# Design review: a minibinder against phosphotransferase component IIA

The target was the cellobiose-specific phosphotransferase system component IIA from Halobacteroidaceae.

Target sequence: MSQQVNLNKVAFNITLHGGNAKDLAHDALKAAKEGNNERAENLLEEAREEFNKGHEVQSQAMKQDDKEDKVYTNMLLAHAMDHLMAAKSEMVLIEELIELHQKVEG

Starting binder: GREERQEQKEFLIKLLENAQEVIEEEAKGAENPEEVEEIAQENFAPIAEKVDERFDDDDDDDDDDDDDEVILIIIIEQILAPARRITKKMRRN

Predicted starting complex, target first:
């Protein structure tokens, strides 16, 4: 019921989806290294879906908070949002690694 | 005093370890990743509530505020670790 409990739940869900996106992207790289490019592409799409879910949780939390200061000053939520952005950065790099791997092996 | 706070932190760690075992056991019945994620959320909620109650009602009013947020970050990651492991196995099937 308190605002702190709501932010704990938001942070948990953002972290959940960010972690899923990161795991799926790494699985896609592994699939590409094994030569299974179709599975790699499917796993990347799943990673994008998971990232989008985390981003939606973050966006809804910011819309419900009339003062961005509350979201910004909560260290737990800030950590969760940073984790989500790190997952996005890893996904972009993994996509480039898959393309590089295909050119080297090709 | 300080020894009581350290014992409370050790109790929270044991509670976390028990939650991880519960998640692994309950996930055996889960048929999809969404059920595993729900199980993890259900096990996180009471732990988060206990940490929040410690801040609201405890006589420990000055020195530990930053530590408790760090504890919650660790709890989230530790609760999510078994859930992510299990959902990764589900995706391989």
């Amino acid at each position: 019921m308190s605002q702190q409990v709501n932010l704990n739940k938001v942070a948990f869900n953002i972290t959940l989806h960010g972690g899923n996106a990161k795991d799926l992207a790494h699985d896609a790289l592994k699939a590409a290294k094994e030569g299974n490019n179709e599975r790699a592409e499917n796993l990347l799409e799943e990673a994008r879906e998971e990232f989008n879910k985390g981003h939606e949780v973050q966006s809804q939390a910011m819309k419900q908070d009339d003062k961005e200061d509350k979201v910004y000053t909560n260290m737990l939520l800030a950590h969760a949002m940073d984790h989500l952005m790190a997952a996005k950065s890893e996904m972009v790099l993994i996509e480039e690694l898959i393309e590089l791997h295909q050119k080297v092996e090709g | 005093g300080r020894e009581e706070r350290q014992e409370q932190k050790e109790f929270l760690i044991k509670l976390l370890e028990n939650a991880q075992e519960v998640i692994e056991e309950e996930a055996k019945g889960a048929e999809n990743p969404e059920e595993v994620e729900e199980i993890a959320q259900e096990n996180f909620a009471p732990i988060a509530e206990k940490v929040d109650e410690r801040f609201d009602d405890d006589d420990d009013d000055d020195d530990d505020d930053d530590d408790d947020e760090v504890i919650l970050i660790i709890i989230i990651e530790q609760i999510l670790a078994p859930a992510r492991r299990i959902t990764k196995k589900m995706r391989r099937n």

All structures and binding outcomes here are computed predictions, with no experiment behind them.

## Around target F12, L76 and D23

The first mutant, F44->H/R84->E, was predicted to make the binder less sticky than the starting sequence, which remained the working design. Binder F44, on helix 2, had rested against target N8 and F12, whereas histidine found no lasting partner. On helix 3, reversing the charge of R84 traded a salt bridge with target D23 for one with K22. The binder also docked differently, so the loss could not be assigned to either site.

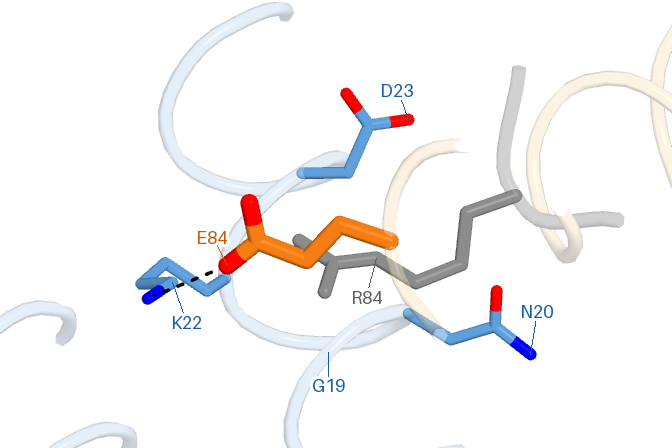
R84->E beside target G19, N20, K22 and D23, with the old side chain gray, the new one orange and target residues blue. Dashes in these pictures mark polar contacts in a single prediction; the text goes by what most predictions agree on, which may be fewer bonds.

With Q41->G/I76->Y/R91->L swapped in, the binder came out far weaker in prediction and could not be placed reliably. Binder Q41 had touched target F12, R91 had touched L24, and I76 had sat among target A11, F12, T15 and L76. Tyrosine may have crowded that patch, while glycine removed a side chain and may have loosened helix 2.

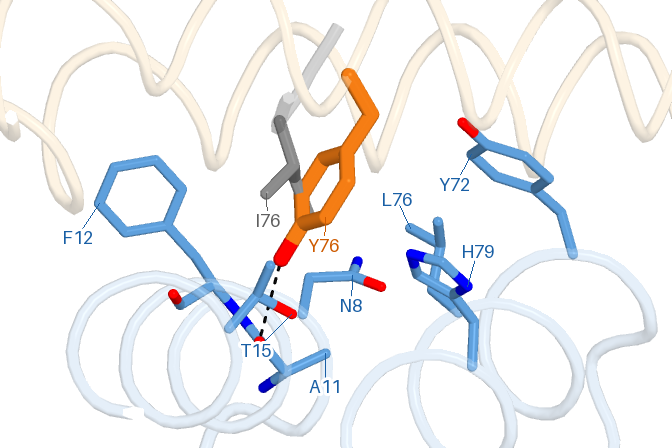
I76->Y with target residues including A11, F12, T15 and L76.

Adding L72->F/K88->Q was expected to weaken binding. Binder F72 kept the leucine's contact with target L76 and also reached N8, while Q88 lay against target D23 as the lysine had. Binder D52, however, lost its hydrogen bond to N8, possibly because the larger ring intruded there.

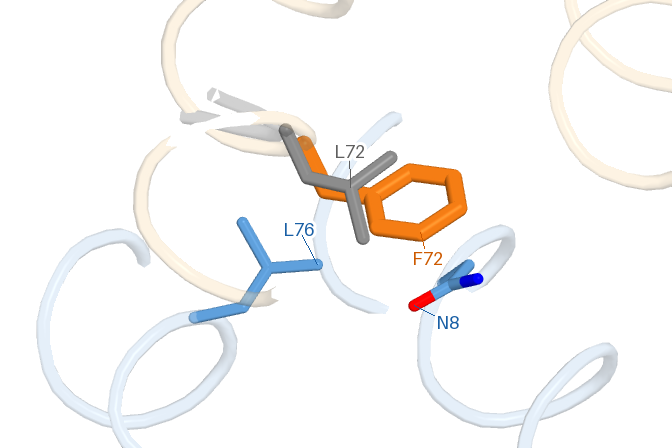
L72->F beside target N8 and L76.

Next to the working design, A40->F/D52->E/I79->F was predicted to bind far worse, with no dependable docking. Binder A40 had only grazed target F12, I79 had leaned on it, and D52 had hydrogen-bonded to target N8. The added rings may have overfilled the space around F12, and glutamate's extra length may have misplaced the hydrogen bond.

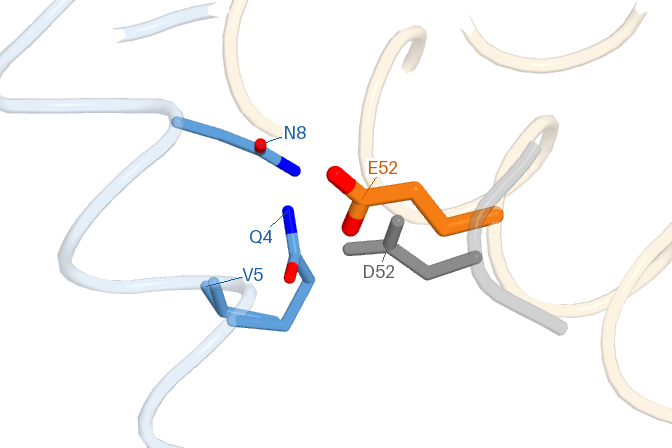
D52->E, laid onto the earlier design's pose, near target Q4, V5 and N8.

The next mutant, F44->M/D66->F/I73->L, greatly diminished predicted binding. It replaced the binder's ring against target N8 and F12, an aspartate at the fringe of target M75, and an isoleucine against target L76 and H79. All the replacements were hydrophobic, yet no trustworthy complex emerged, suggesting that a greasy surface alone was not enough.

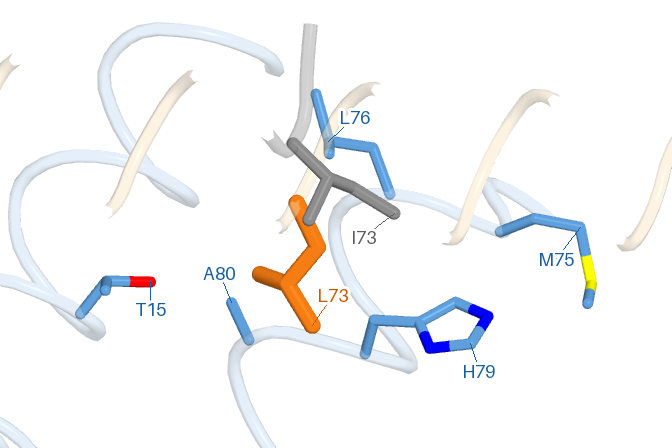
I73->L among target T15, M75, L76, H79 and A80.

I73->M/R84->K/R91->H rendered the modelled binder much less sticky and left its position uncertain. The original side chains had met target L76 and H79, G19 and D23, and L24, respectively. Methionine preserved hydrophobicity and lysine preserved charge, so shape or reach may have mattered, though no single mutation could be blamed.

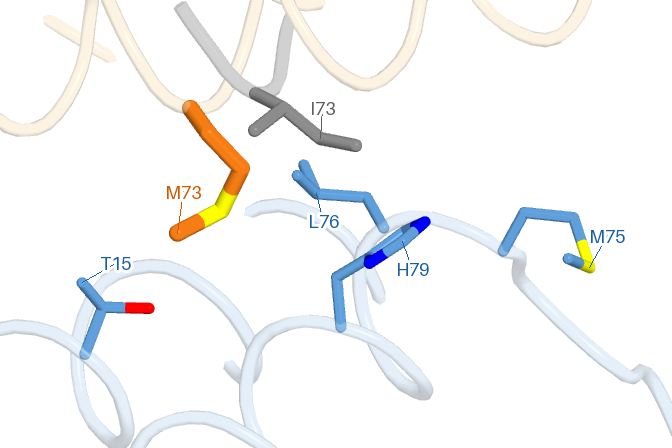
I73->M near target T15, M75, L76 and H79.

Swapping in F44->L/R84->F gave a far weaker predicted binder with no settled placement. Leucine offered less surface than the ring that had met target N8 and F12. Phenylalanine at binder position 84, being uncharged, could not replace the salt bridge to target D23.

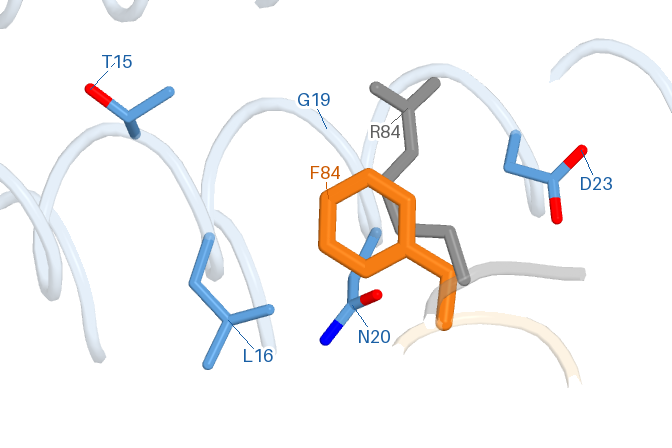
R84->F beside target T15, L16, G19, N20 and D23.

Introducing I79->L/R84->M was expected to make binding much weaker, and again the docking was unreliable. Leucine altered the branching of a side chain that had touched target F12. Methionine retained much of arginine's length but none of its attraction to target D23. The starting sequence remained the working design.

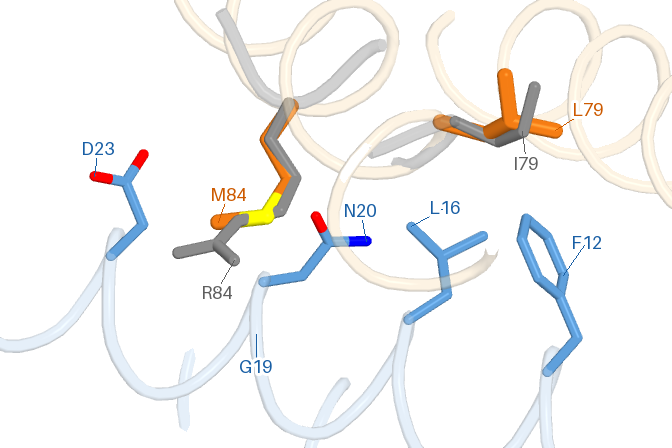
R84->M and I79->L with target F12, L16, G19, N20 and D23.

## Target K9, M75 and the surface between them

Compared with the working design, Q41->E/A45->L/E69->Q was predicted to bind better. Binder E41 kept the contact with target F12 and added a salt bridge to K9 and a hydrogen bond to N13. Binder L45 reached target K9, where alanine had made no steady contact. Binder Q69 stayed against target M75 and gained hydrogen bonds to the backbone of M75 and L76.

Lysine suits both an acid at its tip and a hydrophobic group along its stem, and glutamine can donate hydrogen bonds where glutamate cannot. Any of these may have contributed, and all three mutations entered the working design.

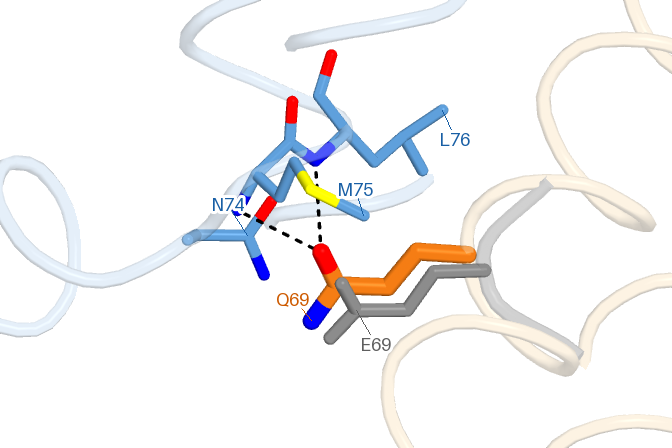
E69->Q beside target N74, M75 and L76.

On this new background, E42->K/I76->L/E77->D diminished computed binding. Binder position 42 stayed off the target. Leucine at binder position 76 kept target L76 but gave up A11, F12 and T15. Binder E77 had merely skimmed target H79, whereas D77 formed a salt bridge with K22 and a hydrogen bond with H83. The binder shifted, gaining some packing along helix 2 but losing hydrogen bonds to target N20 and the M75 backbone. The losses apparently outweighed the gains.

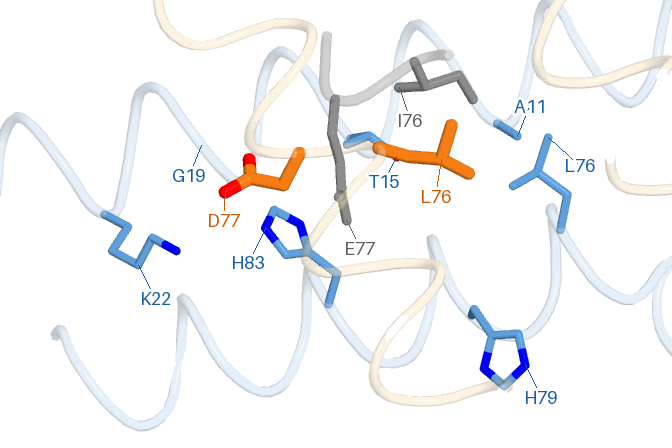
I76->L and E77->D with target residues including A11, T15, K22, L76 and H83.

E41->W/R91->Y/R92->E left the binder far less sticky in prediction, without a credible bound arrangement. Tryptophan could not reproduce binder E41's salt bridge to target K9, and tyrosine replaced an arginine lying against target L24. Binder R92 had been close to the like-charged target K30, but any relief from reversing its charge did not rescue the combination.

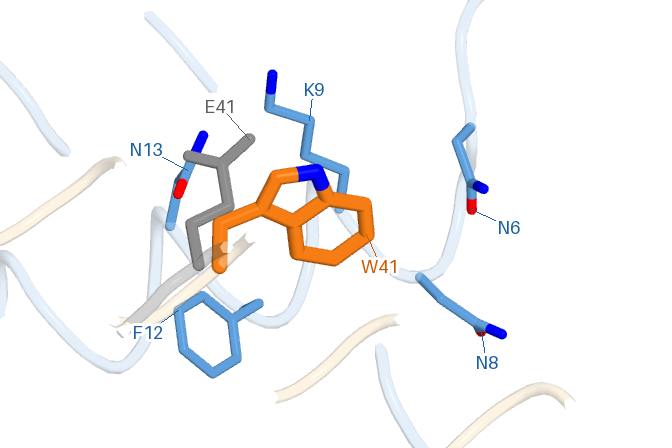
E41->W near target N6, N8, K9, F12 and N13.

With E41->H/Q69->Y/R84->A, the design ended up a weaker predicted binder. Binder H41 still touched target K9 and F12, and Y69 lay against target M75 and L76, but the salt bridge and hydrogen bonds at those sites disappeared. Binder A84 hardly reached target D23 and lost that salt bridge too. Packing seemed a poor substitute for these polar links taken together.

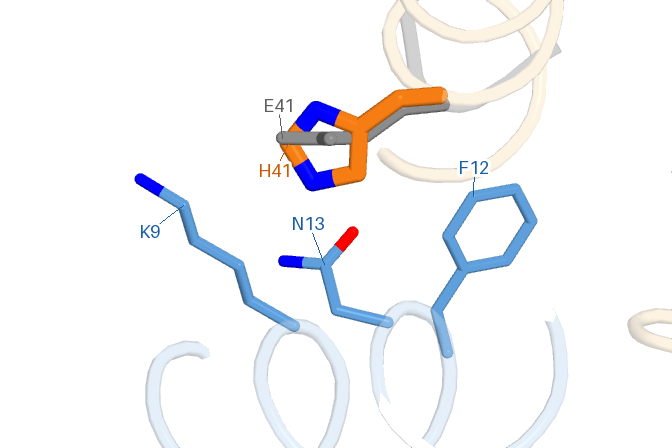
E41->H beside target K9, F12 and N13.

Adding E37->K/E41->I/I73->Q was expected to weaken binding greatly. Binder position 37 lost target L16 and its hydrogen bond to N20, position 41 lost K9, F12 and N13, and Q73 only brushed target M75 and H79. The binder moved, bringing its Q8 and F11 against target Y72 while more of helix 2 let go. Removing the helix 2 acids may have helped unseat it.

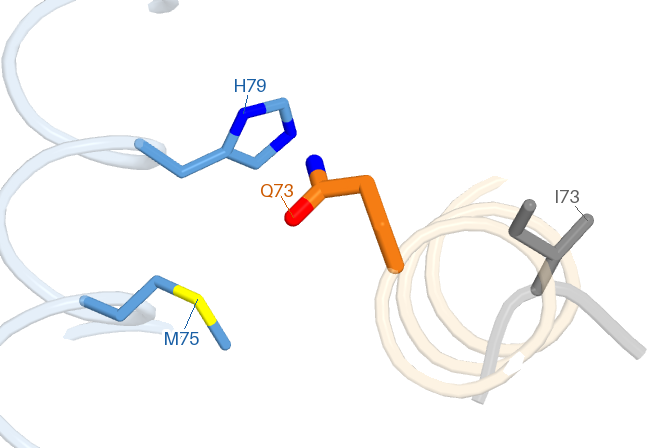
I73->Q near target M75 and H79, with the old binder laid onto the new pose.

## Near target V5, N8 and H79

The E49->D/D58->L mutant was predicted to bind about as well as the working design and was not retained. Neither original binder residue had a steady target contact. Afterwards D49 just grazed target V5 and L58, in a loop, remained unengaged, consistent with both lying outside the main interface.

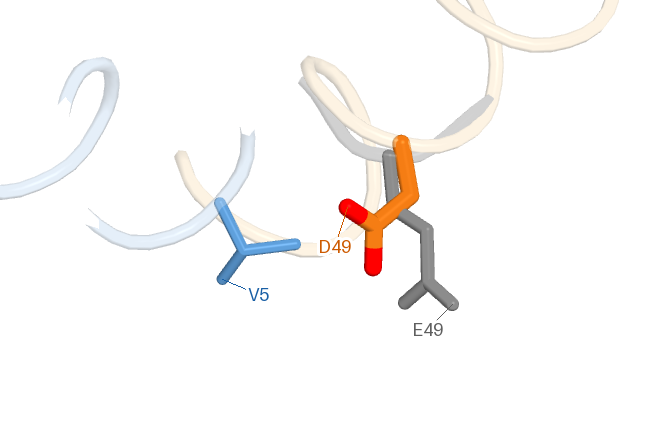
E49->D beside target V5.

A48->G/I73->L left computed binding essentially unaffected and was also set aside. Glycine reduced the binder's contact with target N8, while leucine met target L76 and H79 as isoleucine had. This tolerance suggested that I73->L was not the main problem in F44->M/D66->F/I73->L, although the background had since changed.

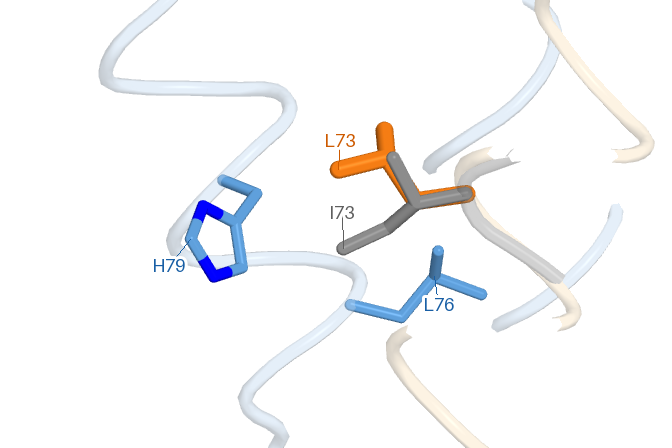
I73->L beside target L76 and H79.

Q69->N/I73->Q/R84->Y made the modelled binder neither noticeably more nor less sticky. Binder N69 touched target M75 and L76 without the backbone hydrogen bonds, and Q73 gave up L76 but hydrogen-bonded to H79. Binder Y84 exchanged the salt bridge with target D23 for packing along L16, G19 and N20 and hydrogen bonds to the backbone of T15 and L16. Gains and losses plausibly cancelled, and the working design was unchanged.

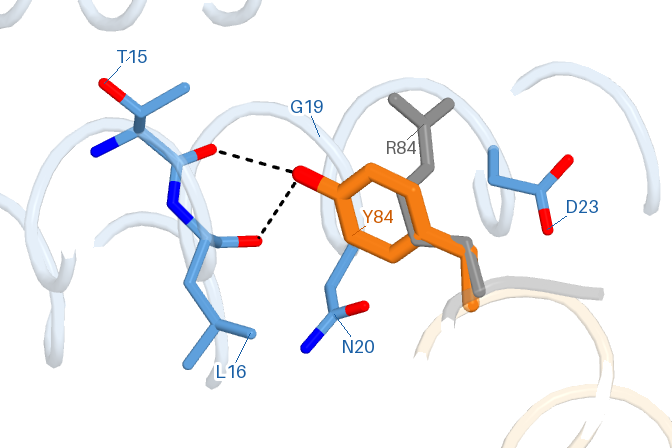
R84->Y with target T15, L16, G19, N20 and D23.

## Along the target helix from N8 to D23

Swapping in V22->A/E77->D produced a stronger predicted binder, and both mutations joined the working design. Binder position 22, on helix 1, had no steady target contact before or after. D77 replaced a glancing contact with target H79 by a salt bridge to K22. The binder shifted, bringing its A40 onto target F12, F44 onto A11 and L45 onto N8, while losing E41's bridge to target K9 and E37's hydrogen bond to N20.

The K22 bridge may have helped, but it had also formed in the weaker E42->K/I76->L/E77->D mutant. An indirect contribution from V22->A could not be excluded.

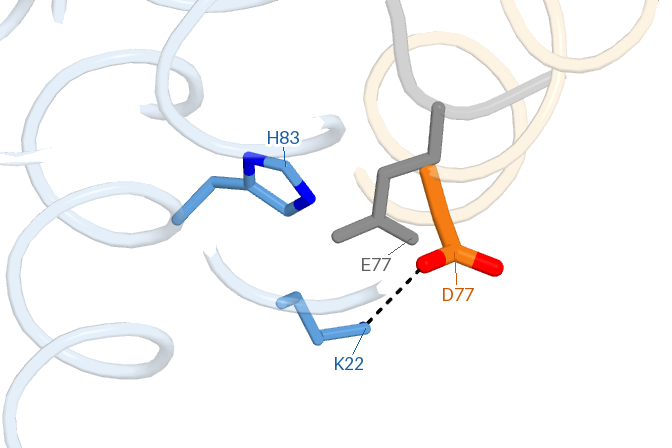
E77->D near target K22 and H83, with the old binder laid onto the new pose.

Adding V51->Y/R84->S was expected to make binding far weaker. Binder V51 had faintly touched target L76, and tyrosine held no contact. Serine reduced R84's salt bridge with target D23 to a hydrogen bond and gave up G19 and N20. The binder shifted again, recovering its links to target K9 and, through E37, to N20, but losing the newly gained helix 2 packing.

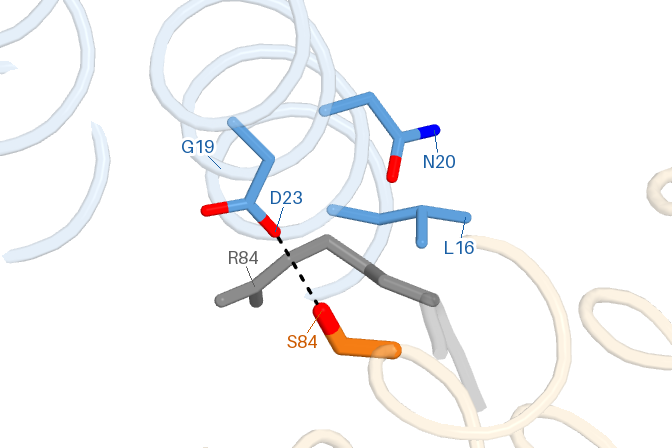
R84->S beside target L16, G19, N20 and D23.

Against the working design, F44->L/A48->D was predicted to bind far worse and could not be docked with confidence. Binder F44 had spanned target A11, F12 and L76, and A48 had sat against N8. Leucine may have underfilled the ring's place, while aspartate may have forced a charge into a close contact.

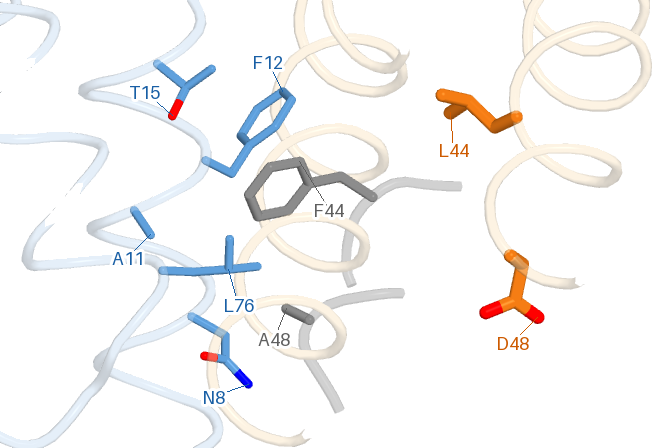
F44->L and A48->D, laid onto the earlier design's pose, with target N8, A11, F12, T15 and L76.

## The whole interface

The best design carried V22->A/Q41->E/A45->L/E69->Q/E77->D. It was predicted to bind far better than the start, with a confidently modelled interface.

Final binder: GREERQEQKEFLIKLLENAQEAIEEEAKGAENPEEVEEIAEENFLPIAEKVDERFDDDDDDDDDDDDDQVILIIIIDQILAPARRITKKMRRN

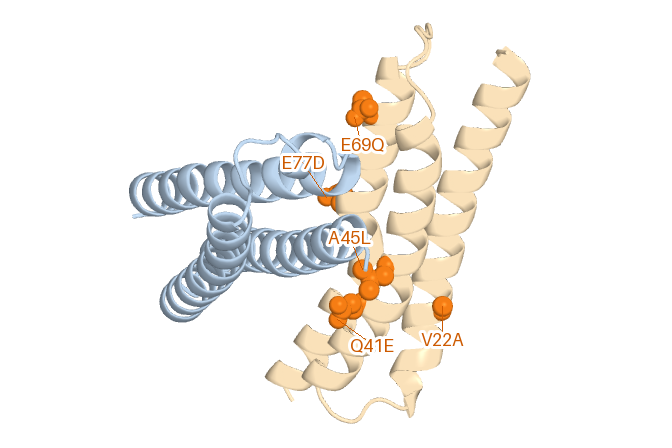
The final complex, with the target pale blue, the binder pale orange and side chains that differ from the start as orange spheres.

The predictions favored a hydrophobic center built from binder helices 2 and 3. Binder F44 covered target A11, F12 and L76; I76 met T15, L76, H79, A80 and H83; and L80 met F12, T15 and L16. Binder L72 and I73 extended this surface around target H79, while the small A40 and A48 fitted against F12 and N8. Every mutant that replaced binder F44 or I76 fared worse, though always in company with other mutations.

Around that center, the predictions favored complementary polar groups: binder D77 for target K22, R84 for D23, K88 for D27, and D52 for hydrogen bonds to Q4 and N8. Binder R92 paired with target E46, albeit near the like-charged R39. Binder E41, L45 and Q69 were favored as a set, and ended against target F12, against N8 and K9, and hydrogen-bonded to H79, respectively. Their partners changed as the binder shifted, so the K9 salt bridge did not appear essential.

The predictions argued against combinations that crowded target F12 with extra rings, shrank binder F44 or removed several polar links at once. Binder position 73 could accept leucine, and positions 49 and 58 tolerated the changes tried. Arginine was the safest choice at binder position 84, where the only replacement in a mutant that held level was a tyrosine that made hydrogen bonds of its own.